User: The target is the bacterial outer membrane lipoprotein Blc: MRLRYWLTRATALLGVFLLNGCTQVPEGVTPVSPFQLQSYLGRWYEVARLDHSFEKGLTEVTATYSRREDGGVKVINRGWNNEKNKWKEAIGKAYFLGSENVGSLKVSFFGPFYGGYHIAKLDSDYQMALIVGPSKDYAWILSRQKHPTQTQCDVYFKAAQQLGINQEQWIQVQPCR
The starting minibinder is: MERLKELLLRLADNVDNPEKAFEIFKEIYEEFGGAIGYGIYYVLDDDDISEDKKEALKKAMEYLNERYPEYAQ

Modelled complex:
């Protein structure tokens, strides 16, 4: 019987301990603190994302956050599919990994399979945000405005570059003004 | 993400073969562990993937979680 991080049952599967990184903060990312969930709720436009072939061709991409009765966050992702002339929608759930004062969560759209959601940068007035997922290969720039100014966007591209995410990696969903 | 999606679809193709499904899942887990949740979401959200394939993926993931819960968070 071998124990690693498991202090209860006799779990012999080596791979179990290798999974602890699924929601862990990626190296070099410091989730924002203080964080006030109430100010983060509501609709956000996806300005840019890293290459995720699943969202290809979608416009008007948004994420909307609201409180769940269980203390978590309800997530509604929407996008317009021009080719099929219809809205696409996905509903998920998110929970803080620690204190609600720290912008570090886990998100799931199916069962117990979560991915990390770490807010790496956030305006003091909650107008724009940089999100990093389970690794720096998964990142998003969100905005309250559909078309933030190019100056505002450049602040966020520069912040991402300081984390090692180069500007050429971004796919812009919403043009900046 | 394309390789993760391809492996998840291969996992779905083996929903009726538990040993093969688990071997494919371990490969996904070792390579993409922290991204599996996003990969499942992206498969389920892809209009070019048949509903039968999406249902097979859901069944496979539910089976793997029930049989090998130590791989879930």
């Amino acid at each position: 019987m071998r124990l690693r991080y498991w202090l209860t049952r006799a779990t012999a599967l080596l791979g179990v301990f290798l999974l602890n990184g699924c929601t862990q903060v990626p190296e070099g990312v410091t989730p924002v603190s203080p964080f006030q969930l109430q100010s983060y709720l509501g609709r956000w436009y996806e300005v840019a994302r890293l290459d995720h072939s699943f969202e290809k061709g979608l416009t008007e991409v948004t994420a909307t956050y609201s409180r769940r009765e269980d203390g978590g966050v309800k997530v509604i992702n929407r996008g317009w599919n021009n080719e099929k002339n219809k809205w696409k929608e996905a509903i998920g759930k998110a929970y803080f990994l620690g204190s609600e004062n720290v912008g570090s969560l886990k998100v799931s759209f199916f069962g117990p399979f979560y991915g990390g959601y770490h807010i790496a940068k956030l305006d003091s007035d909650y107008q724009m945000a940089l999100i990093v997922g389970p690794s720096k290969d998964y990142a998003w720039i969100l905005s309250r405005q559909k078309h933030p100014t190019q100056t505002q966007c450049d602040v966020y591209f520069k912040a991402a570059q300081q984390l090692g995410i180069n500007q050429e990696q971004w796919i812009q969903v919403q043009p900046c003004r | 993400m394309e390789r993760l999606k391809e492996l998840l679809l291969r996992l779905a193709d083996n929903v009726d073969n538990p040993e093969k499904a688990f071997e494919i899942f371990k490969e996904i887990y070792e390579e993409f562990g922290g991204a599996i949740g996003y990969g499942i979401y992206y498969v389920l959200d892809d209009d070019d993937i048949s509903e039968d394939k999406k249902e097979a993926l859901k069944k496979a993931m539910e089976y793997l979680n029930e049989r090998y819960p130590e791989y879930a968070q």

Reply: All structures and binding outcomes here are predictions, untested by experiment.

User: In the binder's third helix, Ala35 touches the target's Tyr138. What does A35Y do?

Reply: Predicted affinity is about the same, so the starting design remains the reference. The new ring meets the target's Phe54, Pro134 and Trp140, but the binder shifts and its Tyr38 loses a hydrogen bond to the target's Gly116. Gains and losses may cancel.

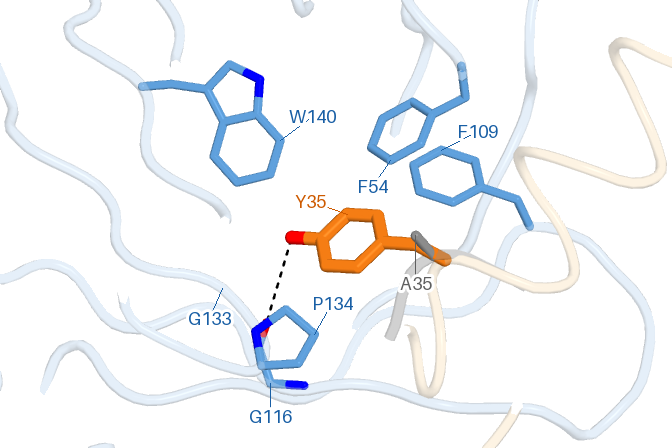
A35Y near the target's Phe54, Pro134 and Trp140, with the old binder overlaid on the new pose, the old side chain gray, the new one orange and target residues blue. The close-ups each come from a single predicted structure, whose polar contacts are dashed; a bond that most other predictions lack is treated as absent in the text.

User: What about D45M, in the same helix? Asp45 forms a salt bridge and a backbone hydrogen bond with the target's Lys88.

Reply: This replacement is predicted to improve binding, and the candidate becomes the reference. Met45 lies along the target's strand at Lys88, Glu89 and Ala90. Covering that surface with a flexible, nonpolar chain seems worth more than the salt bridge.

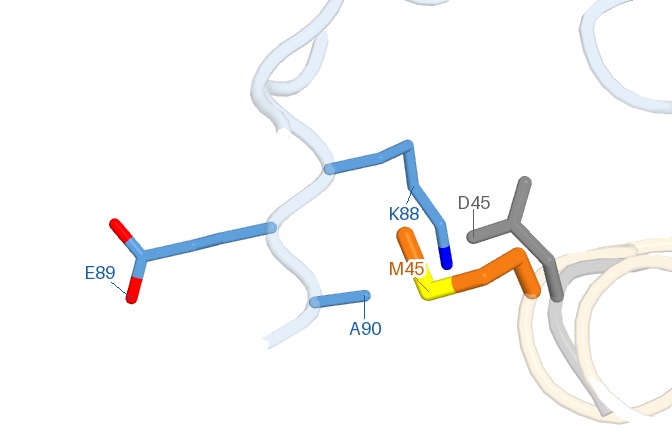
D45M beside the target's Lys88, Glu89 and Ala90.

User: And E70Q? Loop residue Glu70 has no lasting contact with the target.

Reply: Predicted binding is essentially unchanged, and the reference stays. Gln70 is equally unengaged, so the charge here probably matters little.

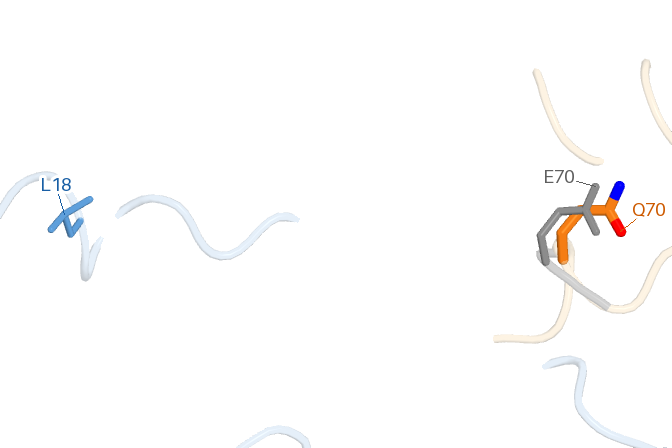
E70Q with the target's Leu18.

User: How does G34V/N65Q/Q73V fare? Gly34 makes a backbone hydrogen bond with the target's Gly116, and Asn65 touches its Pro112 and Phe113. Terminal Gln73 contacts its Cys22 and hydrogen-bonds to Lys106, Pro112 and Tyr114.

Reply: Predicted affinity is much lower, so the candidate is dropped. Gln65 keeps the same partners, Val34 touches the target's Pro134 instead, and Val73 only grazes Pro112 and Tyr114. The lost hydrogen bonds could explain it, though no single replacement can be blamed.

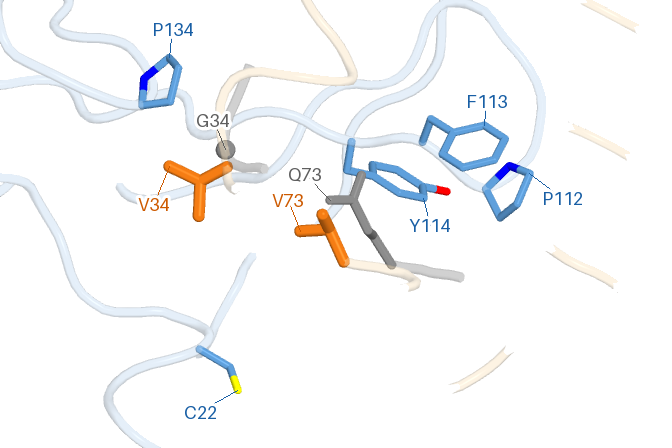
Q73V and G34V near the target's Pro112, Tyr114 and Pro134.

User: What happens with M1Y/Y38I/A72I? Met1 touches the target's Tyr138, and Ala72 its Pro112. Tyr38, in the third helix, sits among the target's Phe54, Gly115, Gly116, Pro134 and Trp140, hydrogen-bonding to the Gly116 backbone.

Reply: The combination is predicted to impair binding severely and is discarded. The binder shifts, with Tyr1 against the target's Ser53 and Ile72 against Pro112 and Phe113. Ile38 reaches only Pro134 and Tyr138. Losing tyrosine's ring and hydroxyl there is a plausible cause, though not an isolated one.

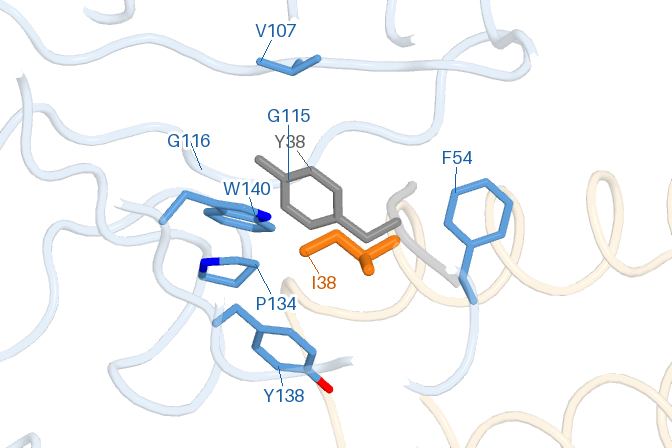
Y38I among the target's Phe54, Gly116, Pro134 and Trp140.

User: Loop residue Asp47 forms salt bridges with the target's Lys86 and Lys88, touches Lys84 and hydrogen-bonds to Asn81. What does D47L do?

Reply: Predicted affinity falls sharply, and the reference keeps Asp47. The candidate cannot be placed reliably on the target. Leucine offers neither charge nor side-chain hydrogen bonds, which this lysine-rich patch likely requires.

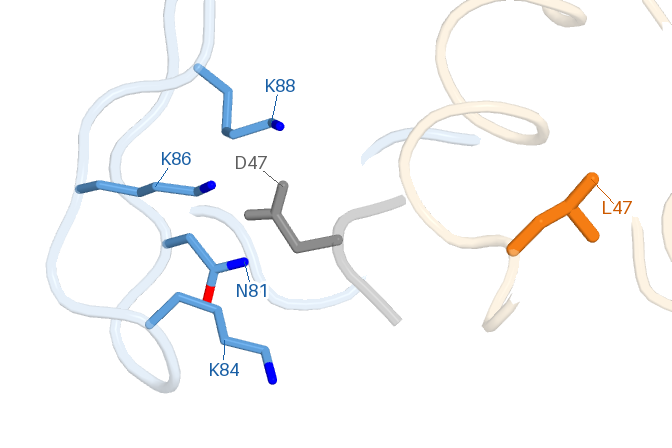
D47L overlaid on the earlier design's pose, beside the target's Asn81, Lys84, Lys86 and Lys88.

User: And Y29K/Y38R/D47E? Tyr29, in the second helix, touches the target's Cys22, while Tyr38 and Asp47 sit as just described.

Reply: Binding is predicted to be far weaker, so none is kept. Lys29 merely brushes the target's Cys22, and Arg38 meets Tyr138 and Trp140 without the Gly116 bond. Glu47 still bonds to Asn81, but its salt bridge moves to Lys84. Side-chain length may matter alongside charge, although the other replacements cloud that reading.

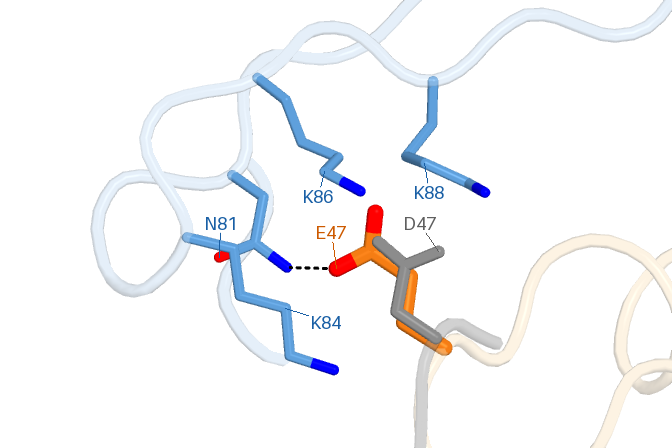
D47E with the target's Asn81, Lys84, Lys86 and Lys88.

User: What about G37A/Y42N/A72V? In the third helix, Gly37 has a backbone hydrogen bond with the target's Tyr114, and Tyr42 touches its Phe54. Ala72 rests against its Pro112.

Reply: Predicted affinity is higher, making this the reference. Asn42 still touches the target's Phe54 and adds hydrogen bonds to the backbone of Ser53 and Glu55. Ala37 nestles against Tyr114, and Val72 reaches both Pro112 and Phe113. A short amide seems suited to that loop's exposed backbone, but the credit cannot be divided.

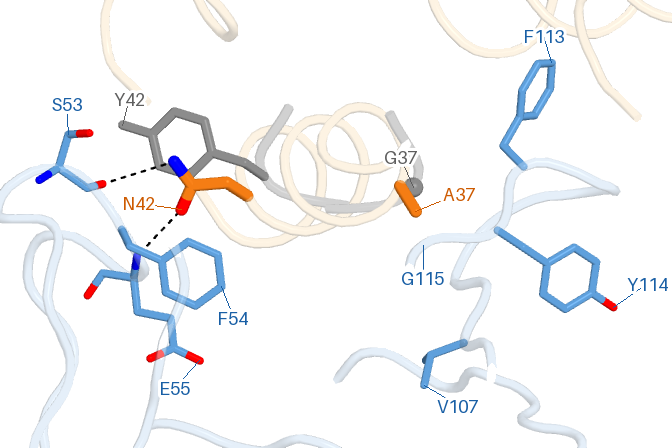
Y42N and G37A near the target's Ser53, Phe54, Glu55 and Tyr114.

User: How does E30Y/Y41F/Y71F do? Glu30 and Tyr71 make no consistent target contact. Tyr41, in the third helix, touches the target's Phe54, Glu55, Asn77, Ala90 and Phe109, with a hydrogen bond to Glu55.

Reply: It is predicted to impair binding greatly and is set aside. No dependable bound arrangement emerges. Phe41 lacks the hydroxyl that could bond to the target's Glu55, a reasonable suspect, though the other replacements may contribute.

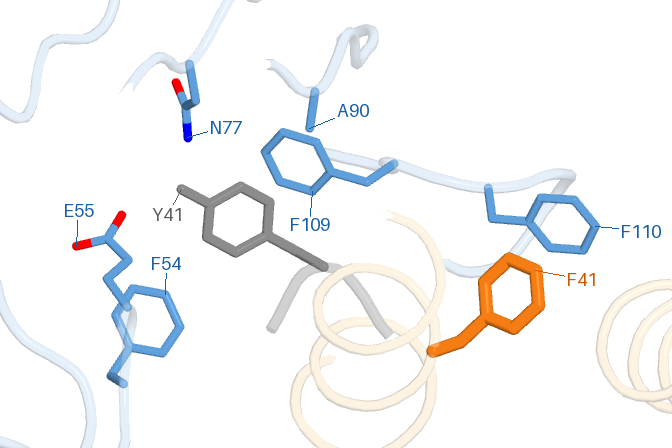
Y41F overlaid on the earlier design's pose, with the target's Phe54, Glu55, Asn77 and Phe109.

User: Ala35 still touches the target's Tyr138. What does A35G do?

Reply: There is little change in predicted affinity, and alanine stays. Gly35 only skims the target's Pro134 and Tyr138, while the binder's Tyr38 picks up contact with Tyr138. Since tyrosine is also neutral here, the position appears tolerant of size.

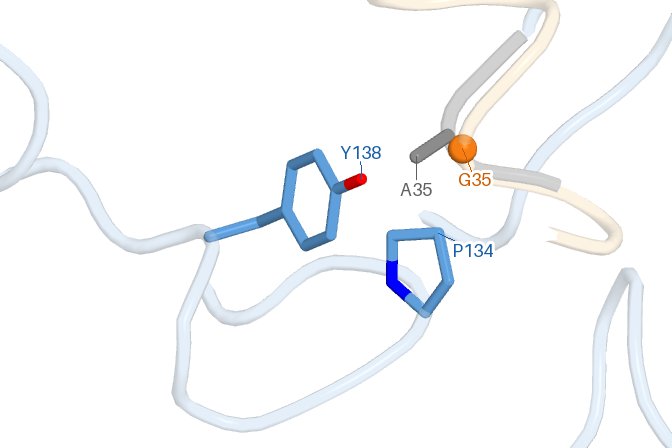
A35G beside the target's Pro134 and Tyr138.

User: And F25S/Y41L/M45W? Phe25, in the second helix, touches the target's Phe113, Tyr41 sits as before, and Met45 covers the target's Leu58, Lys88, Glu89 and Ala90.

Reply: Predicted affinity is far lower, so the reference stands. The binder shifts, Ser25 loses touch with the target, and Leu41 gives up the target's Glu55 and Asn77. Trp45 keeps methionine's partners and adds hydrogen bonds, so the lost aromatic rings at 25 and 41 seem likelier causes.

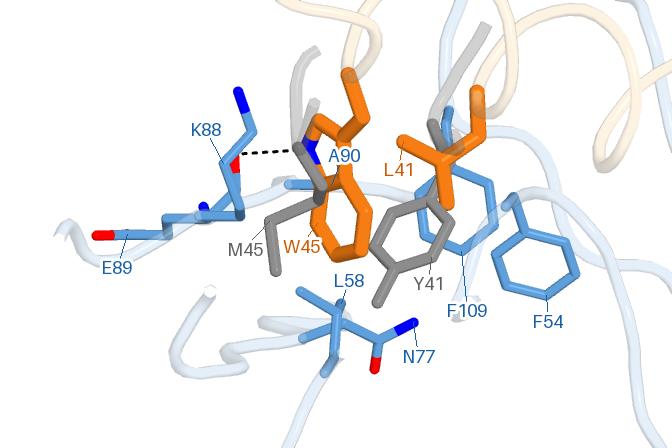
M45W and Y41L near the target's Phe54, Lys88, Glu89 and Phe109.

User: In the third helix, Ile40 rests against the target's Phe113. What about I40W?

Reply: This replacement is predicted to impair binding heavily and is not adopted. Trp40 meets the target's Phe109 and Phe110 instead, the binder shifts, and its Tyr41 loses the bond to the target's Glu55. The large ring probably cannot fit without displacing the helix.

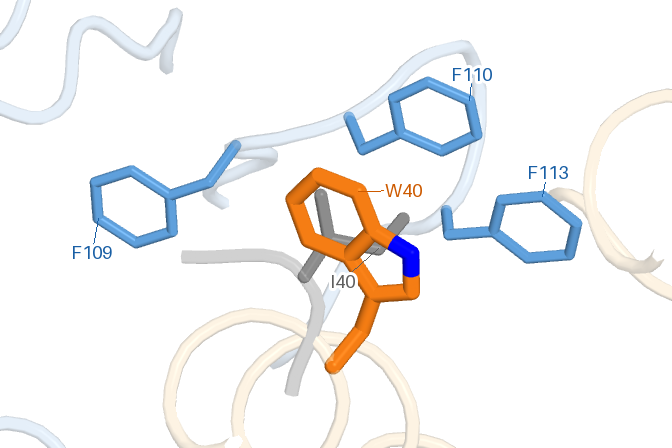
I40W with the target's Phe109, Phe110 and Phe113.

User: What does K5L/K26F/Y71M do? Lys5, in the first helix, grazes the target's Ser53, while Lys26 and Tyr71 have no persistent contact.

Reply: Predicted binding is much weaker, with no trustworthy placement on the target, and the candidate is dropped. The original contacts do not explain this.

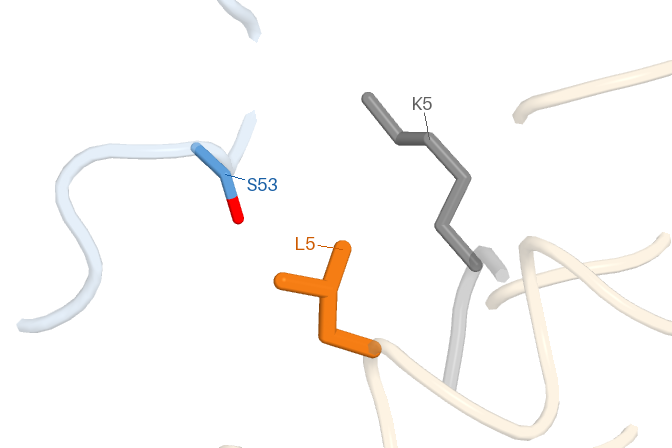
K5L overlaid on the earlier design's pose, near the target's Ser53.

User: How about F25Y/M61L/N65A? Phe25 touches the target's Phe113. In the fourth helix, Met61 touches its Phe110 and Phe113, and Asn65 its Pro112.

Reply: Together they are predicted to improve binding, and this becomes the reference. Tyr25 and Leu61 keep their partners, while Ala65 contacts both Pro112 and Phe113 of the target. Leucine and alanine favor helices and may fit this hydrophobic loop more snugly, though their separate effects are unknown.

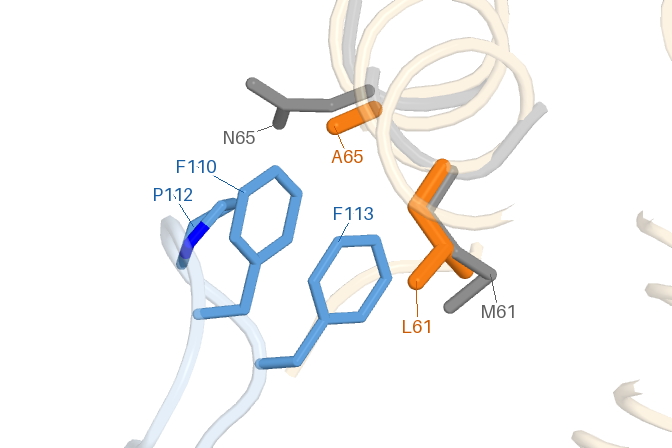
M61L and N65A against the target's Phe110, Pro112 and Phe113.

User: And D47N/L61N/V72T? Asp47 pairs with the target's Lys86 and Lys88, Leu61 touches its Phe110 and Phe113, and Val72 its Pro112 and Phe113.

Reply: Predicted affinity drops steeply, so the reference is retained. Asn47 hydrogen-bonds to the target's Lys88 but forms no salt bridge, Asn61 loses Phe110, and Thr72 loses Phe113. Removing the charge and putting polar groups against phenylalanines could both be costly.

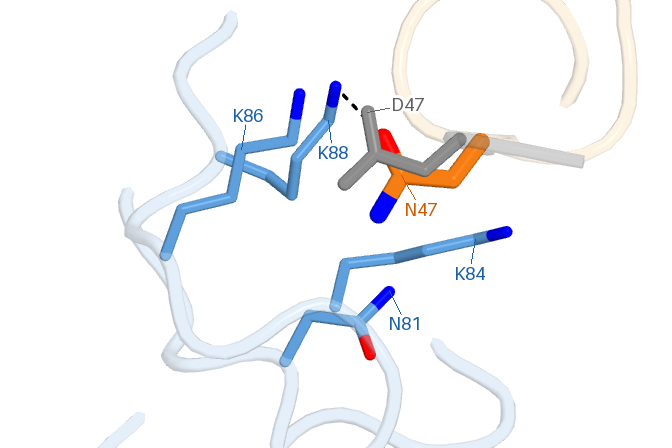
D47N beside the target's Asn81, Lys84, Lys86 and Lys88.

User: Which design is best overall?

Reply: The one carrying F25Y/G37A/Y42N/D45M/M61L/N65A/A72V, with a confidently modelled interface and much higher predicted affinity than the start: MERLKELLLRLADNVDNPEKAFEIYKEIYEEFGGAIAYGIYNVLMDDDISEDKKEALKKALEYLAERYPEYVQ

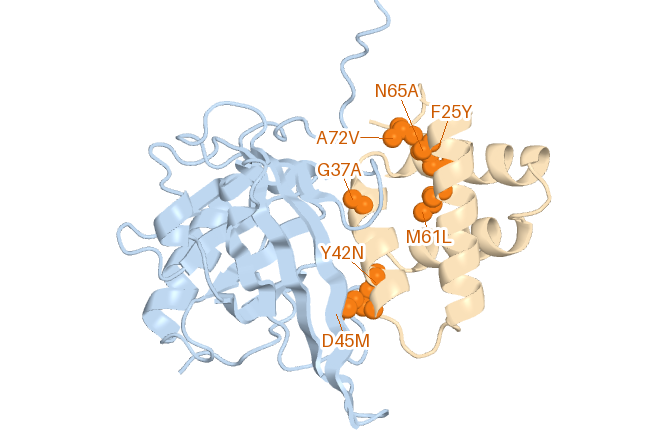
The final complex, with the target pale blue, the binder pale orange and side chains that differ from the start as orange spheres.

User: What does this target want from a binder?

Reply: The predictions favor a third helix anchored by Tyr38 and Tyr41, whose rings meet hydrophobic target residues while hydrogen-bonding to Gly116 and Glu55. They favor methionine over aspartate at binder position 45, but a short, negative aspartate at 47, facing the target's lysines.

Around the target's Phe110, Pro112, Phe113 and Tyr114, they favor modest nonpolar side chains, namely the binder's Ala37, Ile40, Leu61, Ala65 and Val72, plus an aromatic ring at 25. The binder's Asn42 suits the backbone of the target's Ser53 and Glu55. Positions 35 and 70 look tolerant.

The clearest things to avoid are tryptophan's bulk at 40 and a nonpolar residue at 47. Replacing either anchoring tyrosine or making 61 and 72 polar also looks risky, though that evidence comes only from combined replacements.